# Antibody substitutions against a DUF2249 domain

The antibody Fv covered a largely acidic surface of a DUF2249 domain-containing protein from unclassified Gammaproteobacteria, spanning several strands, the adjoining loops and one side of a helix.

Target sequence: MRAKEITLDACDLEPPEPYELATAALKNLQPGEYVRLLIPRQPRILYPWLAEHSFMATTRRINDELFEIFIWAGHDTDTGSEINHMLK

Starting heavy-chain and light-chain sequences: VH: QVQLVQSGAEVKKPGSSVKVSCKASGGTFRNSAISWVRQAPGQGLEWMGGIVVIYGRTNYAQKFQGRVTITADESTSTAYMELSSLRSEDTAVYYCARGGQDPGSRFIFSLNVLDIWGQGTTVTVSS VL: QSALTQPASVSASPGQSITISCTGTSSDLGDGYLPSWYQQHPGKAPKLLIFDASKRPSGVSHRFSGSKSGNTASLTISGLQAEDEADYYCSSRGRAREQVFGTGTKVTVL

This is the structural model for those sequences.
């Protein structure tokens, strides 16, 4: 694994704070980087924003109050392949 | 390099309050989460609570809920912890610590991964 | 606030390896709740050694390694040196969103 993770732990935050932090980090995302977002519930407004701005995401439910959302630029296919392999 | 410098030692009477300061230098205070951890003499570490500075959002350990108030002042890059209704068992060293992960990460908030610690503030509560 | 369980003390000779256990419940060390480890020398503030169960911050020796299986985290110190004599604490934030520290382990280098 050669892509660089930006970890955002939003479990102490309330909407729309996780959305604001995630979008700020993604606007500055560099090639070979991805965001791992930790959040107590799935963020409804983030997913449409990701699609609109050509980001890909994979969500894992860890338990009933903890989700992991892996987010990368859609055109960064090497990073996407590494994430998909890591999650298998 | 990020440093956290705390206010000096305090001697307090039971029933009073104490307010400890934690001044950050280096890095970006606004993008920080600051936790407070205490350690009574000869005892282990005990998390009291913390604050996500950018939003002023606090989380307190249930044991201290109602007695602890944690605040931050972005203009002075200083976090504060105030503990009220002091008892002798509150005698401890009080640490502030910045949440974060390994250098090289750009946008990380964490109340539970404490990578930079202040020097500690001794608070003694005695009659 | 419950504490994570650690052995009170562990000792070994220089050059040996030791492992410190940290046991909690599924609510504090279950799936998704990744522990950290801290080293504390007498009179000093704690120092982060391990985060996310197994990751080392820059500047921490690779003699320190961490792992987690079930509700138990482990810290291994290989090639034990005199300066490793200190107190060691695990920590985790679980379902309650409160950080909980372990009971602490005193490491003695013989």
């Amino acid at each position: 694994m050669r892509a660089k993770e930006i970890t955002l732990d939003a479990c102490d935050l309330e909407p729309p704070e996780p959305y604001e932090l995630a979008t700020a980090a993604l606007k500055n995302l560099q090639p070979g980087e991805y965001v791992r977002l930790l959040i107590p519930r799935q963020p409804r407004i983030l997913y449409p924003w990701l699609a609109e701005h050509s980001f890909m995401a994979t969500t894992r439910r860890i338990n009933d109050e903890l989700f992991e959302i892996f987010i990368w630029a859609g055109h960064d296919t090497d990073t996407g392949s590494e994430i998909n392999h890591m999650l298998k | 390099q990020v440093q956290l410098v705390q206010s000096g030692a305090e001697v307090k009477k039971p029933g009073s309050s104490v307010k400890v300061s934690c001044k950050a230098s280096g890095g970006t205070f606004r993008n920080s989460a600051i936790s407070w951890v205490r350690q009574a003499p000869g005892q282990g570490l005990e998390w009291m609570g913390g604050i996500v500075v950018i939003y002023g959002r606090t989380n307190y350990a249930q044991k201290f809920q109602g007695r602890v108030t944690i605040t931050a002042d972005e203009s002075t890059s200083t976090a504060y912890m105030e503990l009220s209704s002091l008892r002798s068992e509150d005698t401890a060293v009080y640490y502030c610590a910045r949440g974060g992960q390994d250098p090289g990460s750009r946008f990380i908030f964490s109340l539970n991964v404490l990578d930079i610690w202040g020097q500690g503030t001794t608070v003694t509560v005695s009659s | 606030q419950s504490a994570l369980t650690q052995p009170a003390s562990v000792s070994a000779s220089p050059g040996q390896s030791i492992t410190i256990s940290c046991t909690g419940t599924s609510s504090d060390l279950g799936d998704g709740y990744l522990p950290s480890w801290y080293q504390q020398h007498p009179g000093k503030a704690p120092k982060l050694l391990i985060f996310d169960a197994s990751k080392r911050p820059s500047g921490v020796s690779h003699r320190f390694s961490g792992s987690k299986s079930g509700n138990t985290a482990s810290l291994t110190i290989s090639g034990l040196q005199a300066e490793d004599e200190a107190d060691y604490y695990c920590s985790s934030r679980g379902r309650a969103r409160e950080q909980v520290f372990g009971t602490g382990t005193k490491v003695t280098v013989l």

All structures and binding effects here were computed predictions, not measurements. Numbering ran sequentially along each chain. Each candidate was compared with the parent sequence, the best design up to that point.

## Heavy-chain Tyr55 to Asp and Leu111 to Phe

With Tyr55 to Asp and Leu111 to Phe, predicted affinity worsened sharply. In CDR-H2, Tyr55 had lain against target Glu17 and Leu21 and hydrogen-bonded to Glu20, while Leu111 in CDR-H3 touched target Asp12. The candidate could not be placed reliably. Aspartate beside two glutamates might have been repelled, but neither substitution was isolated.

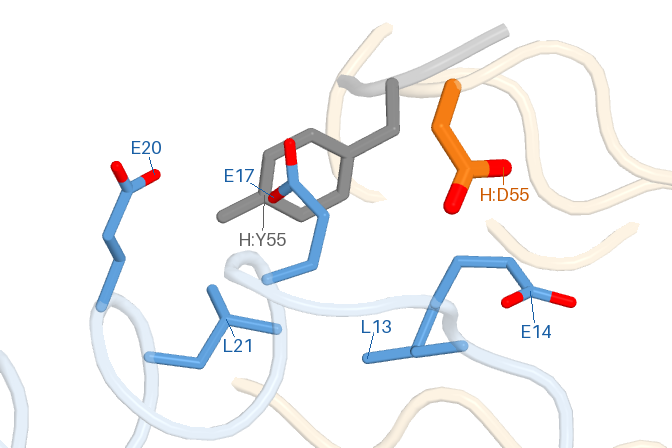
Heavy-chain Tyr55 to Asp near target Glu17, Glu20 and Leu21, with the old side chain gray, the new one orange and target residues blue. The close-ups each come from a single predicted structure, whose polar contacts are dashed; the text counts only contacts that most of the models share.

## Heavy-chain Pro103 to Glu

The binder bearing Pro103 to Glu was predicted to engage the target more tightly and became the parent sequence. Neither residue held a steady contact. Further along CDR-H3, however, Arg106 and Ile108 gained backbone hydrogen bonds with target Thr7, and Ile108 met target Leu8, although some contacts elsewhere lapsed. Removing proline's constraint may have let the loop pair with this strand.

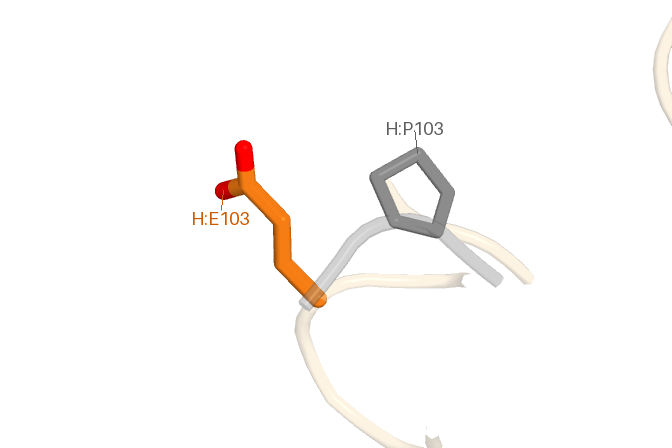
Heavy-chain Pro103 to Glu, with no target residue close enough to draw.

## Light-chain Lys55 to Gly

Under Lys55 to Gly, modelled affinity fell steeply. This CDR-L2 lysine had formed a salt bridge with target Glu5, whereas glycine made no lasting contact. The heavy-chain backbone bonds to target Thr7 also vanished, suggesting that the bridge helped align the interface.

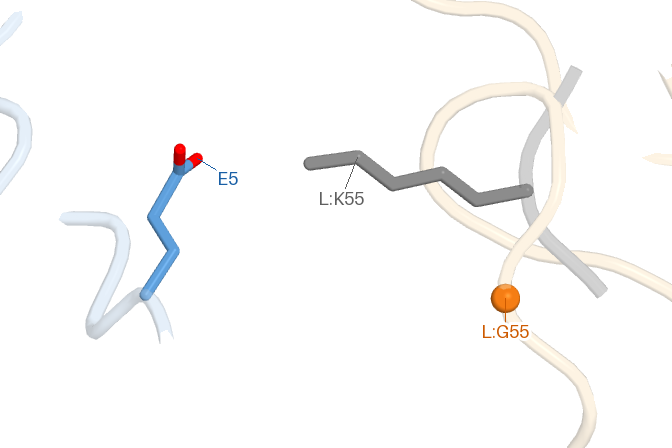
Light-chain Lys55 to Gly beside target Glu5.

## Heavy-chain Tyr55 to Pro

The Tyr55 to Pro variant was expected to bind far less strongly, and its pose was uncertain. Proline could offer neither tyrosine's broad ring to target Glu17 and Leu21 nor its hydroxyl to Glu20, and it may have distorted the loop.

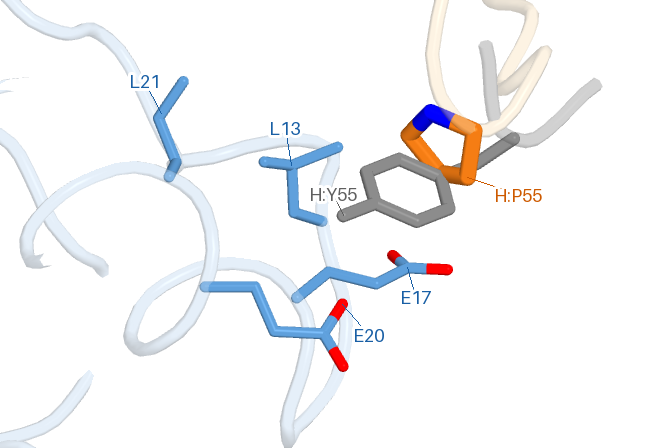
Heavy-chain Tyr55 to Pro near target Glu17, Glu20 and Leu21.

## Heavy-chain Arg106 to Lys

Changing Arg106 to Lys had little net effect on predicted binding, and the parent sequence stayed. Lysine still rested on target Ile6 and reached Lys4, but lost the salt bridge to target Glu33 and backbone bonds to Glu5 and Thr7. Another long, positive side chain apparently sufficed.

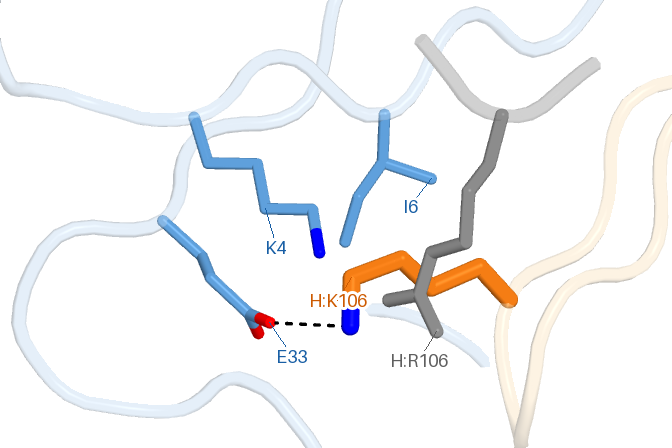
Heavy-chain Arg106 to Lys near target Lys4, Ile6 and Glu33, with the old binder laid onto the new pose.

## Heavy-chain Gly104 to Asn, light-chain Gly32 to Ser and Leu34 to Phe

With Gly104 to Asn, Gly32 to Ser and Leu34 to Phe, predicted affinity improved, and all three were carried forward. In CDR-L1, Leu34 had only grazed target Arg36, while the larger Phe34 settled against target Glu68. Ser32, like its predecessor, brushed target Ile62 and Leu66, and heavy-chain Asn104 had no steady partner. The ring may have filled space, but credit could not be divided.

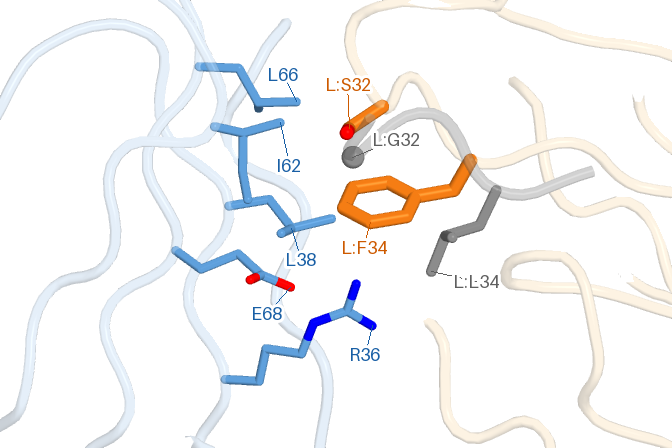
Light-chain Gly32 to Ser and Leu34 to Phe near target Arg36, Leu38, Ile62, Leu66 and Glu68.

## Heavy-chain Ser110 to Asp, light-chain Phe34 to Trp

The candidate bearing Ser110 to Asp and Phe34 to Trp was predicted to engage far less tightly than the parent sequence. No dependable pose emerged. Ser110 had sat against target Asp9, where another carboxylate could be repelled, and tryptophan might have crowded Phe34's site by target Glu68. Either could have been responsible.

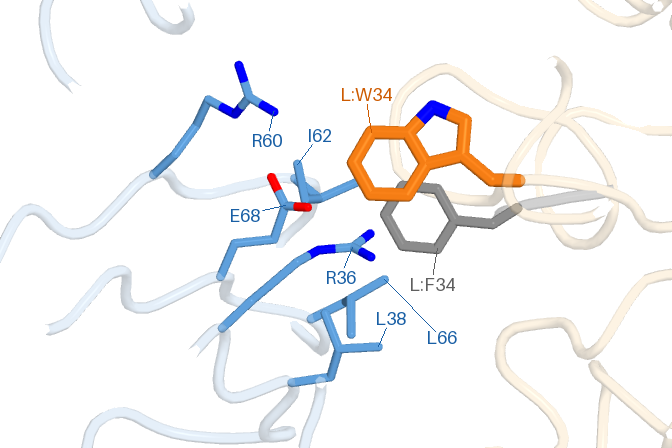
Light-chain Phe34 to Trp near target Leu38, Leu66 and Glu68, with the variant laid onto the earlier pose.

## Heavy-chain Glu103 to Ile, light-chain Tyr33 to Lys and Arg97 to Gly

Under Glu103 to Ile, Tyr33 to Lys and Arg97 to Gly, computed affinity dropped. The first two gave up faint contacts with target Lys4 and Asn63, respectively. In CDR-L3, Arg97 had leaned on target Pro40, while glycine merely skimmed target Asp12. Heavy-chain Ile108 also lost a backbone bond to target Asp9, and no single cause could be separated.

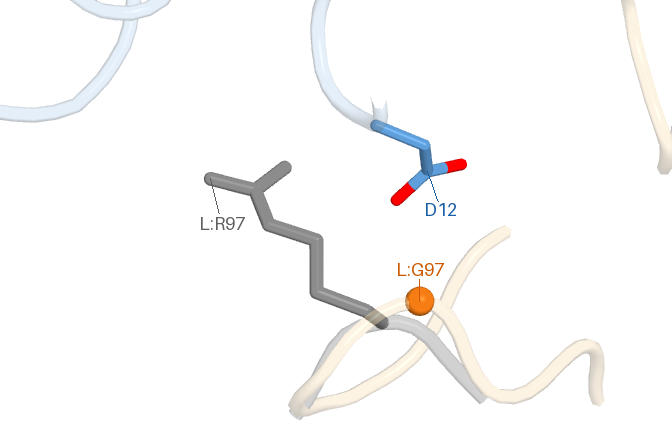
Light-chain Arg97 to Gly near target Asp12, with the old binder laid onto the new pose.

## Light-chain Arg97 to His

The Arg97 to His variant was expected to bind less strongly. Histidine exchanged the contact with target Pro40 for a hydrogen bond to the target Cys11 backbone. Arginine's reach and positive charge perhaps suited this acidic neighbourhood better.

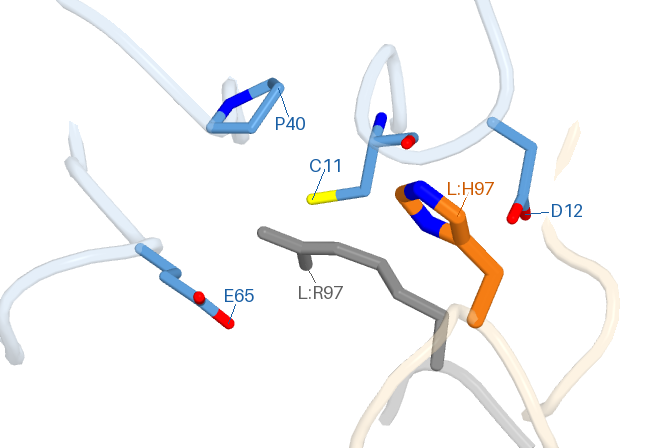
Light-chain Arg97 to His near target Cys11, Asp12 and Pro40.

## Light-chain Asp52 to Phe

Changing Asp52 to Phe severely impaired predicted binding and left the pose unresolved. This CDR-L2 aspartate had formed a salt bridge with target Arg36, despite lying near target Glu5. A bulky, uncharged ring presumably fitted poorly among these charges.

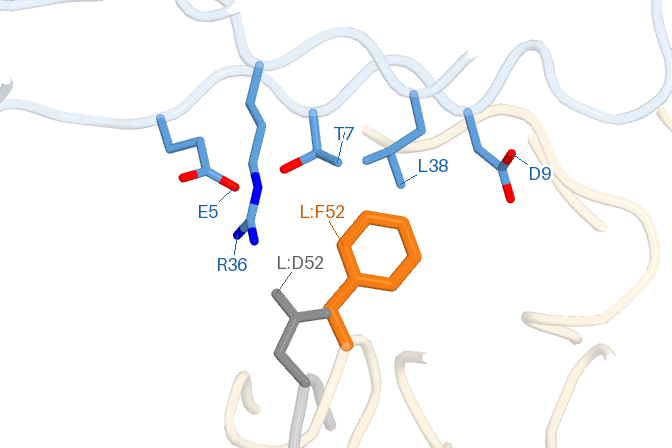
Light-chain Asp52 to Phe near target Glu5 and Arg36.

## Heavy-chain Tyr55 to His, Arg106 to Val and Ser110 to Phe

With Tyr55 to His, Arg106 to Val and Ser110 to Phe, predicted affinity worsened greatly. The complex could not be modelled with confidence. The substitutions simultaneously altered contacts with the target's helix, its Ile6 and Glu33, and its Asp9, so their separate costs remained unknown.

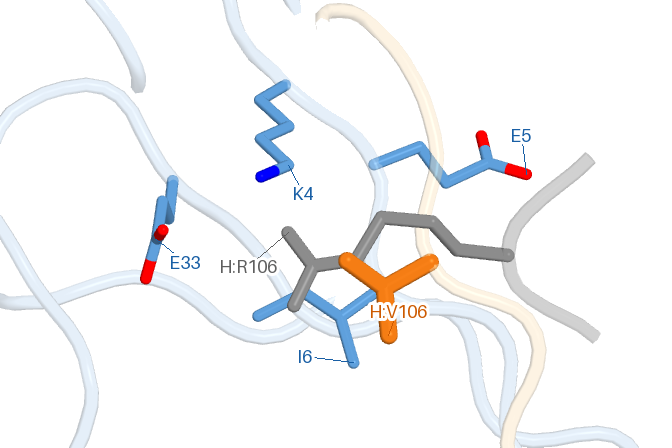
Heavy-chain Arg106 to Val near target Ile6 and Glu33.

## Light-chain Tyr33 to Glu

The binder bearing Tyr33 to Glu was predicted to hold the target much less tightly. Tyrosine had only brushed target Asn63, and glutamate found no partner, which hardly explained so large a loss. Repulsion from nearby target Asp64 and Glu65 was one possibility.

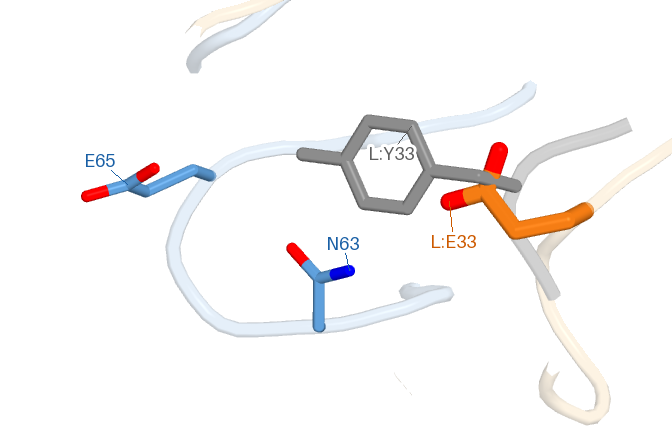
Light-chain Tyr33 to Glu near target Asn63 and Glu65.

## Heavy-chain Ser105 to Val, light-chain Ala53 to Val

Under Ser105 to Val and Ala53 to Val, modelled affinity rose, and both entered the parent sequence. Neither position steadily touched the target before or after. Heavy-chain Phe107 gained contacts with target Asp9 and Leu38, and light-chain Phe34 also reached Leu38. One or both valines may have helped position these rings. Light-chain Arg95 lost its bridge to target Asp64, which therefore seemed dispensable.

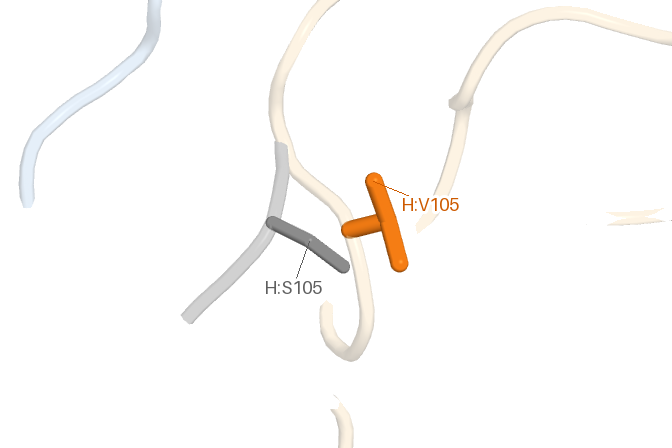
Heavy-chain Ser105 to Val, with no target residue within drawing range.

## Light-chain Pro35 to Val

The Pro35 to Val variant was expected to bind far more weakly. Neither residue contacted the target steadily, but neighbouring Phe34 picked up target Cys11 and Leu66, and heavy-chain Phe107 left target Asp9. These shifts explained little, though proline may have held CDR-L1 in shape.

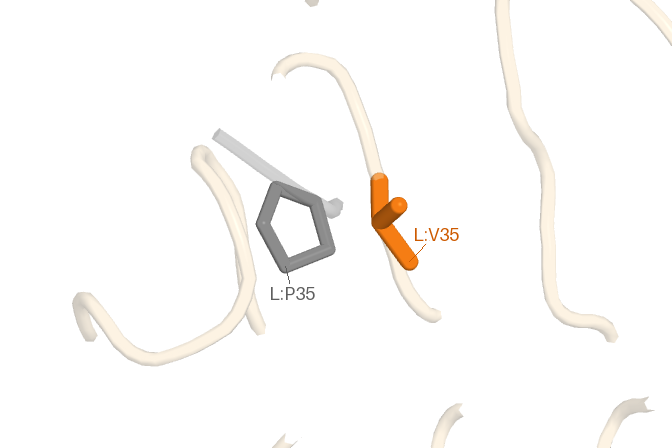
Light-chain Pro35 to Val, with no target residue near enough to show.

## Light-chain Lys55 to Leu and Arg97 to Tyr

Changing Lys55 to Leu and Arg97 to Tyr greatly impaired predicted binding, with no trustworthy pose. Lys55 had paired with target Glu5, and Arg97 by then paired with target Glu14 and hydrogen-bonded to the Cys11 backbone. Removing both positive charges plausibly cost both salt bridges.

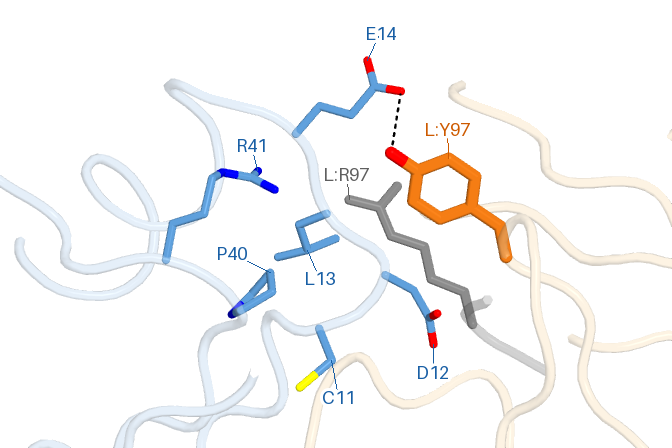
Light-chain Arg97 to Tyr near target Cys11, Glu14 and Pro40.

## Heavy-chain Asp102 to Ser, Arg106 to Lys and Phe109 to Gly

With Asp102 to Ser, Arg106 to Lys and Phe109 to Gly, predicted affinity worsened. Position 102 had no steady contact either way. Lys106 kept target Ile6 and Thr7 but lost Glu33, and Gly109 abandoned phenylalanine's packing against target Leu8 and Leu21. Since lysine alone had been tolerated earlier, the missing ring was the likeliest, though unproven, cause.

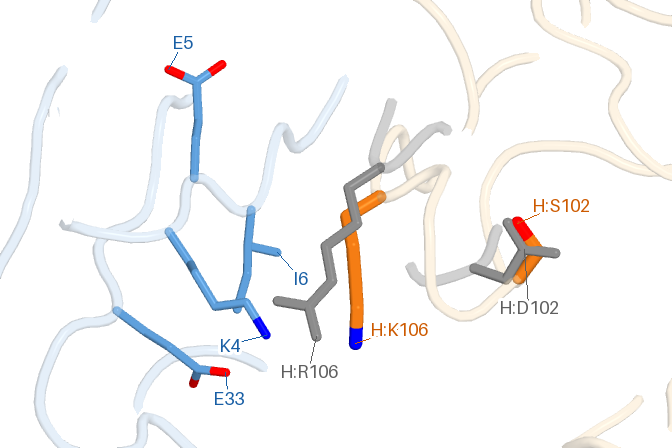
Heavy-chain Arg106 to Lys and Asp102 to Ser near target Lys4, Ile6 and Glu33.

## Heavy-chain Arg106 to Asn and Ser110 to Arg

The candidate bearing Arg106 to Asn and Ser110 to Arg was predicted to engage far less tightly. Asn106 lost the contacts with target Ile6, Thr7 and Glu33. Arg110 replaced serine's hydrogen bond to target Asp9 with a salt bridge but approached the like-charged target Arg36. Either substitution could have outweighed that new bridge.

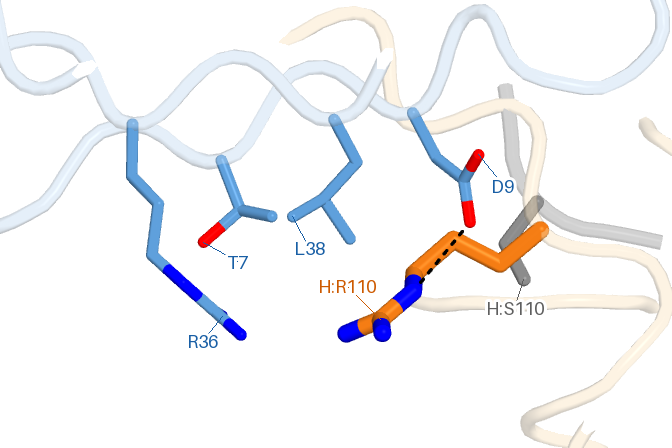
Heavy-chain Ser110 to Arg near target Thr7, Asp9 and Arg36.

## The best design and what the target wanted

The best design carried heavy-chain Glu103, Asn104 and Val105 with light-chain Ser32, Phe34 and Val53. It was predicted to bind far better than the start, in a confidently modelled pose where Glu103 paired with target Lys4.

Final sequences: VH: QVQLVQSGAEVKKPGSSVKVSCKASGGTFRNSAISWVRQAPGQGLEWMGGIVVIYGRTNYAQKFQGRVTITADESTSTAYMELSSLRSEDTAVYYCARGGQDENVRFIFSLNVLDIWGQGTTVTVSS VL: QSALTQPASVSASPGQSITISCTGTSSDLGDSYFPSWYQQHPGKAPKLLIFDVSKRPSGVSHRFSGSKSGNTASLTISGLQAEDEADYYCSSRGRAREQVFGTGTKVTVL

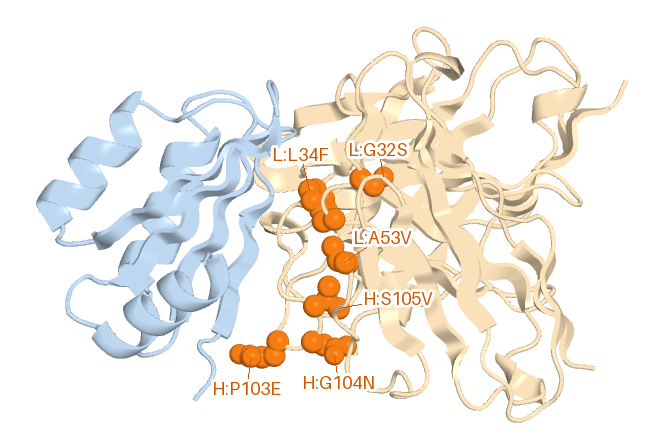
The final complex, with the target pale blue, the binder pale orange and side chains differing from the start as orange spheres.

The predictions favored a CDR-H3 whose backbone paired with target Thr7 and Asp9, with a long, positive residue at heavy-chain 106 and probably a small, polar one at 110. They favored aromatic rings at heavy-chain 55 against the target helix, heavy-chain 109 over target Leu8 and Leu21, and heavy-chain 107 and light-chain 34 on target Leu38. Light-chain Asp52, Lys55 and Arg97 supplied matching charges for target Arg36, Glu5 and Glu14.

The predictions disfavored removing those charges, replacing heavy-chain Tyr55 or light-chain Pro35, and adding carboxylates beside the target's acidic patches. Gains came largely at positions with little direct contact, suggesting that this surface rewarded well-shaped loops around preserved anchors.